Interviewer: The target is the small CPxCG-related zinc finger protein: MPQIFDFYCSNPDCGFEMPSGWGYYMYAVADDGERVHCPHPGEMRRAREVIGEDASQKEIDRRTGFNTQCFCIHCATQVDLDLDRDEKACPECQSNAVKTIDELVDEQCPVCEDETVVAEDTGAIA

The starting nanobody, numbered sequentially, is: EVQLVESGGGLVQAGGSLRLSCAASGFSISGYPMYWYRQAPGKQRVVVASISKKGGAEYSNSVKGRFTISRDNAKNTVYLQMNSLKPEDTAVYYCARITFPHGEPIVHWGQGTQVTVSS

Modelled complex:
Amino acid sequence: MPQIFDFYCSNPDCGFEMPSGWGYYMYAVADDGERVHCPHPGEMRRAREVIGEDASQKEIDRRTGFNTQCFCIHCATQVDLDLDRDEKACPECQSNAVKTIDELVDEQCPVCEDETVVAEDTGAIA
Amino acid sequence: EVQLVESGGGLVQAGGSLRLSCAASGFSISGYPMYWYRQAPGKQRVVVASISKKGGAEYSNSVKGRFTISRDNAKNTVYLQMNSLKPEDTAVYYCARITFPHGEPIVHWGQGTQVTVSS
């Protein structure tokens, strides 16, 4: 069972945060090529709704992946990347100045540069 | 009140240079990353340069090597030096501060300064 974290800058005057959760999520690729979010719990159920109820495991593996939650420092935008398939670059501004959630946690906040980004276990399970 | 006032725009021939200034008031730029955006006619406003609180600069690919962002914290002013200007650089240029009070991004924009590059 994945733990739910709050991700935020420890500087209360800054306010920077990333979406709560695990820092990534499963998606399925629809017939039109769109990546459709498959939320936990029920990722596989949602994936079969998108791909087809009778899809083989091989087809599911081919048409699913994981997006990692990221922050682009250049345009100050939260973006999602599948690090196994996508170039590590901001899809909005094409900058390489992208930090993954793993690169943000316990490191200097990309906004205030004074305090760290923390992952706080909420005690909740998704 | 947070205010940003851009200046230094104008009409320039291709290959020329301009230096834009962004004078800030109501806050000290020393505490914040600062940004230059531009909006060409009929297009969305897009980032062209950013500078971190500690002076780390990033540039969009279309301007890299030609534009330089800098900050003068003592004058509370951000600059954009634009060299080797092209007609494609024609746009209104905006200075911005982006903050995240309570996690939601808030953008303070200047009024913008027009840059027109003729061939």

Designer: None of these binders has been made or tested, so every structure and binding effect is a prediction.

Interviewer: What happens when the binder's Glu58, in CDR2, goes to Leu?

Designer: That variant scores far below the starting design, which remains the running best. Glu58 lies against the target's His74 and Ala97. With Leu, the complex cannot be modelled reliably, so there are no new contacts to compare. The position may need a polar side chain, but that is only an inference.

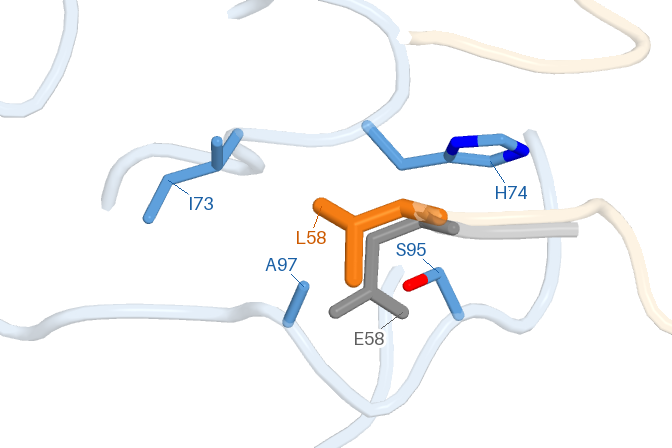
Glu58 to Leu, with the old side chain in gray, the new one in orange, and target residues Ile73, His74, Ser95 and Ala97 in blue. Only one of the repeated predictions is pictured each time, with dashes for its possible hydrogen bonds; the discussion ignores those that don't recur across predictions.

Interviewer: What about Pro105 to Arg, in CDR3?

Designer: It is predicted to improve binding greatly and becomes the running best. Pro105 has no consistent contact with the target, whereas Arg hydrogen bonds to the backbone of the target's Cys75 and Ala76. Its long side chain ends in hydrogen-bond donors, which suit backbone carbonyls and which proline lacks. The binder's Tyr37 loses its own bond to the target's Cys75 backbone, but the exchange appears worthwhile.

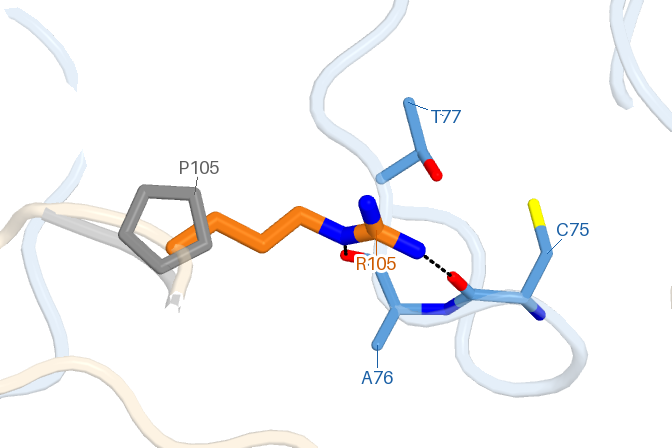
Pro105 to Arg, beside target residues Cys75, Ala76 and Thr77.

Interviewer: With Arg105 carried forward, how does Gly103 to Asn fare in the same loop?

Designer: It scores below the running best, so Gly stays. Gly103 forms a backbone-to-backbone hydrogen bond with the target's Gly15. Asn gives that up, instead resting against the target's Glu17 and hydrogen bonding to its Gln78. Glycine's small size and flexibility probably let the two backbones meet, and the new contacts do not seem to compensate.

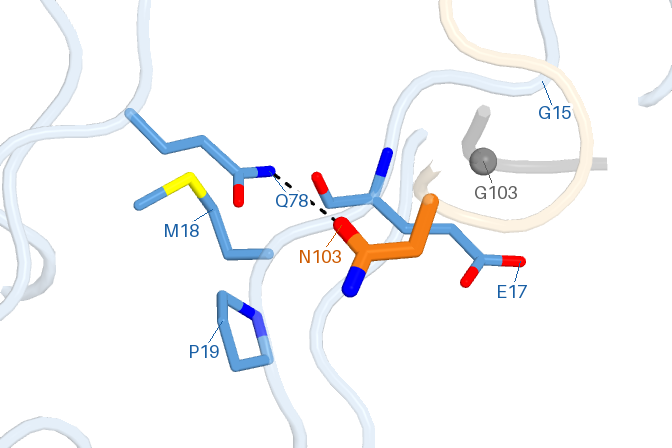
Gly103 to Asn, with target residues including Gly15, Glu17 and Gln78.

Interviewer: And Pro33 to Val, in CDR1?

Designer: The substitution is computed to be unfavorable and is dropped. In the running best, Pro33 sits against the target's Val111, while Val meets its Glu113 instead. The binder's Tyr37 regains its bond to the target's Cys75 backbone, and Arg105 settles against the target's Ala76. However, the binder's Tyr35 and Ser50 lose their packing on the target's Ala76 and His74, respectively, and Ser52 loses its hydrogen bond to the target's Glu113. Proline's rigidity may help keep these neighboring contacts aligned.

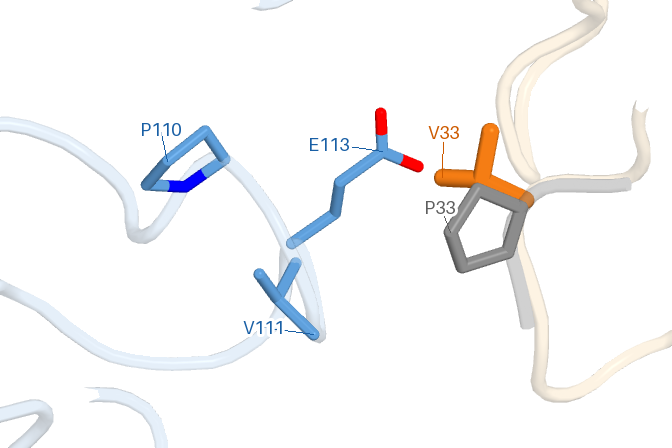
Pro33 to Val, near target residues Pro110, Val111 and Glu113.

Interviewer: What does Ser50 to Asn do in CDR2?

Designer: It is predicted to impair binding, so Ser is retained. Ser50 fits against the target's His74 and hydrogen bonds to both its backbone and its side chain. Asn keeps the bonds but loses the packing. Although the binder's Tyr37 recovers its bond to the target's Cys75, its Ser52 and Lys54 lose theirs to the target's Glu113. The larger side chain may satisfy its own partner at the cost of shifting the rest of CDR2.

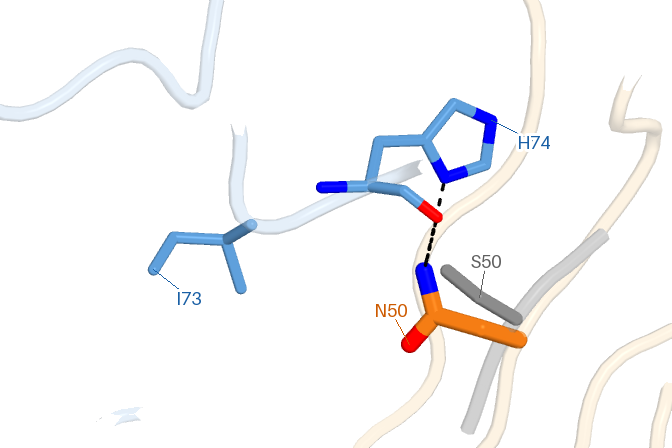
Ser50 to Asn, beside target residues Ile73 and His74.

Interviewer: How about Tyr59 to Leu, also in CDR2?

Designer: Predicted binding is essentially unchanged, and the running best keeps Tyr. Either residue only grazes the target's His74, which suggests that the aromatic ring contributes little to the interface.

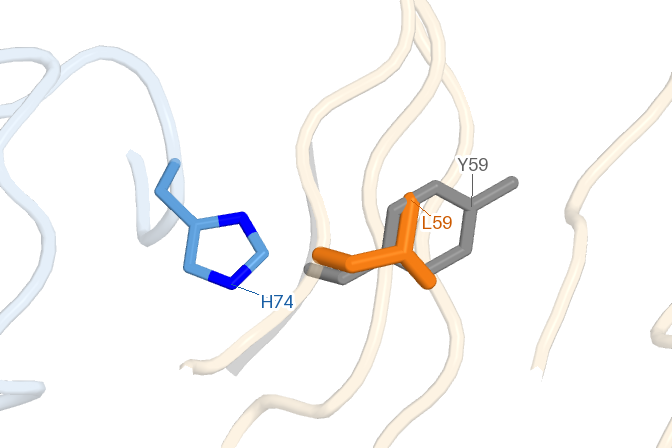
Tyr59 to Leu, with target residue His74.

Interviewer: Back in CDR3, what comes of Gly103 to Thr?

Designer: This is predicted to diminish binding and is set aside. Thr leans on the target's Glu17 but loses the backbone bond to its Gly15, while the binder's Tyr37 regains its bond to the target's Cys75. Both Asn and Thr break the same backbone pairing, which supports the idea that this part of the loop fits best without a side chain.

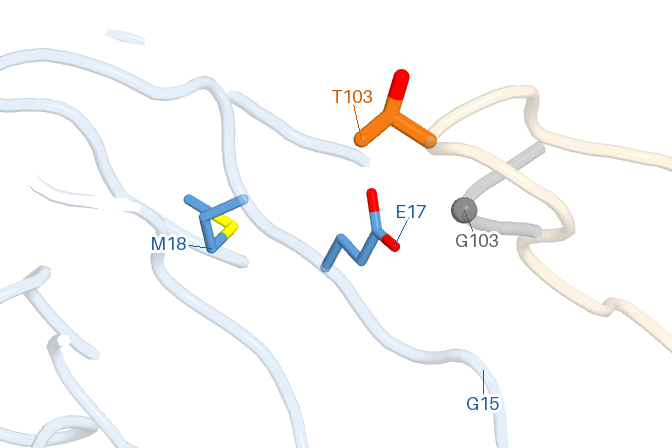
Gly103 to Thr, near target residues Gly15, Glu17 and Met18.

Interviewer: What is the effect of Ile98 to Val, in CDR3?

Designer: The variant scores below the running best, so Ile stays. Both side chains touch the target's Ala76, and the binder's Arg105 gains packing there too. The contacts alone do not explain the decline, though Val, one carbon smaller, may fill the space less well.

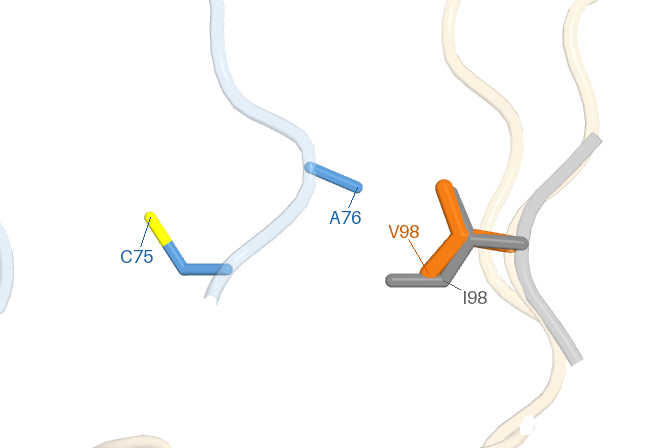
Ile98 to Val, beside target residues Cys75 and Ala76.

Interviewer: And Pro101 to Asp, further along that loop?

Designer: It is predicted to boost binding, and Asp101 joins Arg105 in the running best. Pro101 only brushes the target's Cys14, and Asp has similarly faint contact with its Gly15. The clearer change is next door, where the binder's Phe100 now also packs against that glycine. Replacing proline may let the loop settle more closely, although an effect of the added charge is also possible.

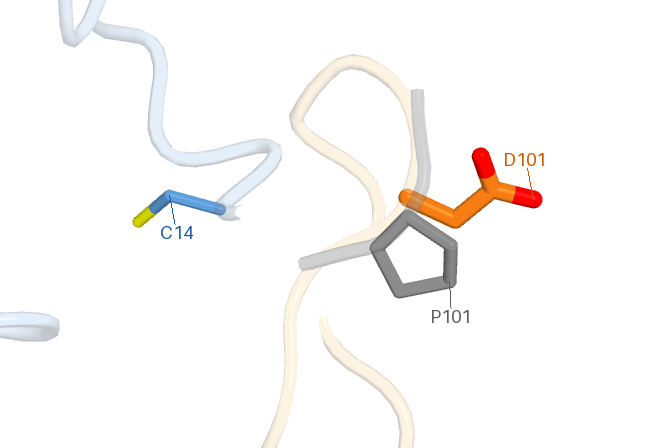
Pro101 to Asp, with target residue Cys14.

Interviewer: On that background, how does Phe100 to Ile fare in CDR3?

Designer: It is computed to be unfavorable, and Phe is kept. The ring spans the target's Gly15, Phe16, Phe71, Ala76 and Val111, a largely hydrophobic patch, of which Ile reaches only Phe16 and Phe71. The binder's Pro33 picks up contact with the target's Val111, but Gly103 loses its backbone bond to the target's Gly15. A broad aromatic ring seems both to cover the patch and to support the surrounding loop.

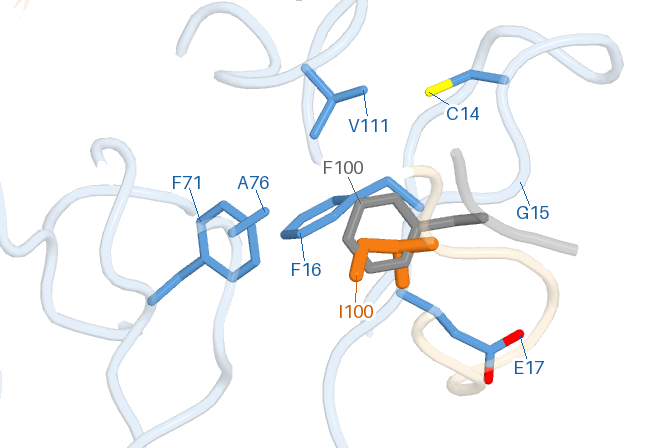
Phe100 to Ile, among target residues including Gly15, Phe16, Phe71, Ala76 and Val111.

Interviewer: What happens with Glu58 to His, in CDR2?

Designer: It scores about level with the running best, so Glu remains. His preserves the contacts with the target's His74 and Ala97 and adds one with its Ile73. A negative charge therefore seems unnecessary here. Taken with the Leu variant, this suggests that polarity matters more.

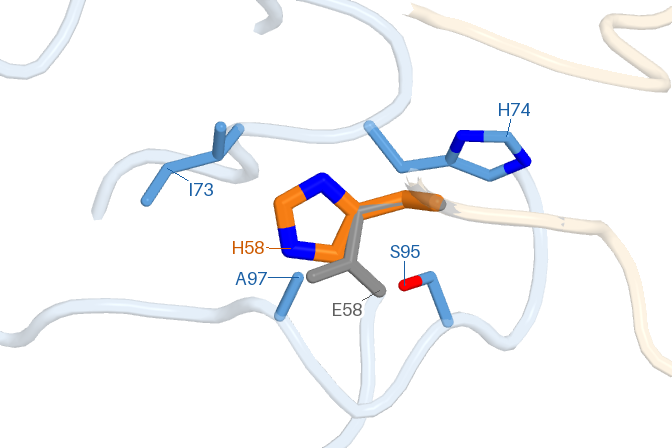
Glu58 to His, near target residues Ile73, His74, Ser95 and Ala97.

Interviewer: And Ser52 to Arg, in the same loop?

Designer: The substitution is computed to be neutral and is not carried forward. Ser52 hydrogen bonds to the target's Glu113. Arg instead lies against the target's Ile73 and Glu113, and the binder's Lys53 also gains packing on that glutamate. Despite the opposite charges, Arg forms no predicted salt bridge, and the added packing may simply offset the lost bond.

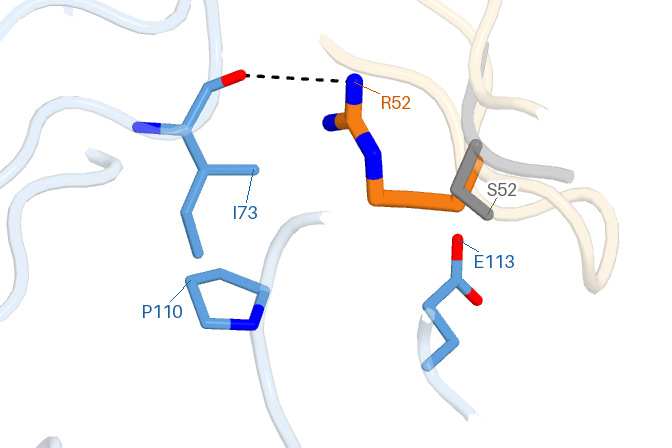
Ser52 to Arg, with target residues Ile73, Pro110 and Glu113.

Interviewer: How does Ser50 to Val compare, again in CDR2?

Designer: It is predicted to impair binding severely, so Ser stays. Val still touches the target's His74 but, lacking a hydroxyl, loses the hydrogen bonds to it. The binder's Lys54 and Glu58 also lose their packing on the target's Glu113 and Ala97, respectively. Asn keeps the local bonds and costs less, so the position appears to need hydrogen bonding first and small size as well.

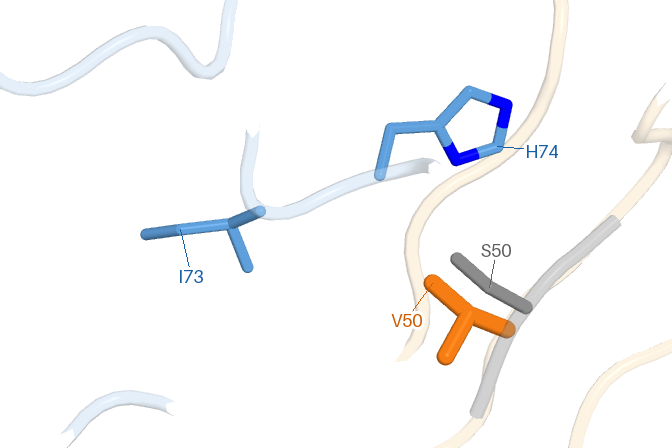
Ser50 to Val, beside target residues Ile73 and His74.

Interviewer: What about Tyr35 to Arg, in CDR1?

Designer: Predicted binding stays about the same, and Tyr is retained. Tyr35 rests on the target's Ala76, whereas Arg hydrogen bonds to the backbone of its Ile73 and His74. The binder's Pro33 and Lys53 also gain packing on the target's Glu113. In exchange, the binder's Ser50 loses its bond to the target's His74 backbone, while Ser52 and the backbone of Lys54 lose bonds to the target's Glu113. The gains and losses appear to cancel.

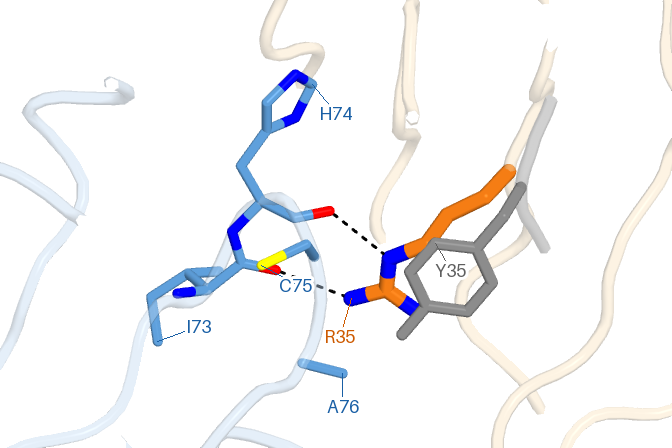
Tyr35 to Arg, alongside target residues Ile73, His74, Cys75 and Ala76.

Interviewer: What does Asp101 to Glu do in CDR3?

Designer: It scores on a par with the running best, which keeps Asp. Both residues merely skim the target's Gly15, so side-chain length seems to matter little. Because both are acidic and neither has proline's ring, this variant cannot separate an effect of charge from one of loop flexibility.

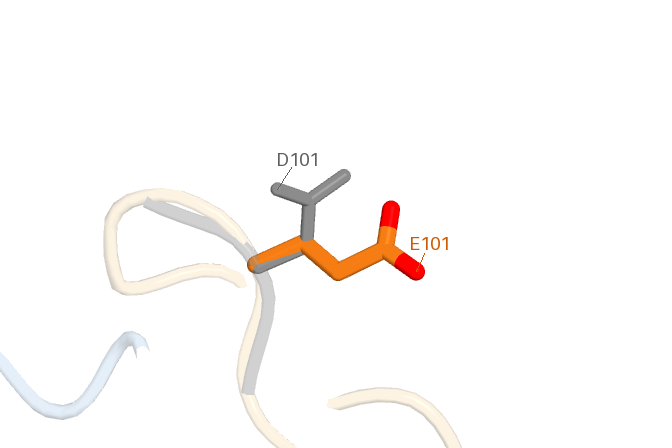
Asp101 to Glu, with no target residue close enough to be drawn.

Interviewer: Which design comes out best overall?

Designer: The one combining Pro105 to Arg with Pro101 to Asp. It scores far above the starting design, and its interface is predicted with confidence. Its sequence is: EVQLVESGGGLVQAGGSLRLSCAASGFSISGYPMYWYRQAPGKQRVVVASISKKGGAEYSNSVKGRFTISRDNAKNTVYLQMNSLKPEDTAVYYCARITFDHGERIVHWGQGTQVTVSS

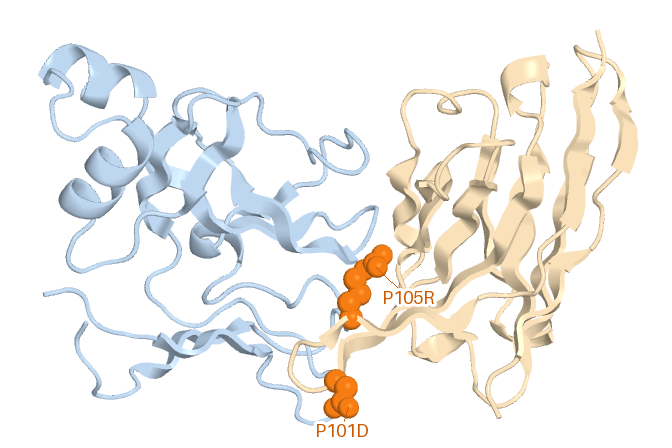
The whole final complex, with the target in pale blue, the binder in pale orange, and the substituted side chains Arg105 and Asp101 as orange spheres.

Interviewer: What does this target want from a binder?

Designer: The predictions favor hydrogen-bond partners along the target's His74 to Ala76 stretch, particularly a small hydroxyl side chain at binder position 50 and the long reach of Arg at 105. In CDR3, they also favor aromatic Phe100 over the hydrophobic patch, Ile98 against the target's Ala76, Gly103 for backbone pairing, and an acidic residue in place of Pro101. Binder position 58 appears to want a polar residue, with Glu and His serving equally.

The modelled interface also draws on the binder's Val47 and Ser60 around the target's His74, and on its Lys53 and Lys54 along the target's Cys112 to Asp114 loop, including a salt bridge from Lys53 to Asp114. No variant tests those residues directly. Binder positions 35, 52 and 59 tolerate the substitutions tried, without gain.

The predictions argue most strongly against hydrophobic replacements such as Val at binder position 50 or Leu at 58. They also disfavor enlarging Ser50 to Asn, adding a side chain at 103, shrinking Ile98 or Phe100, and replacing Pro33 with Val. Any new contact has to be weighed against those it displaces.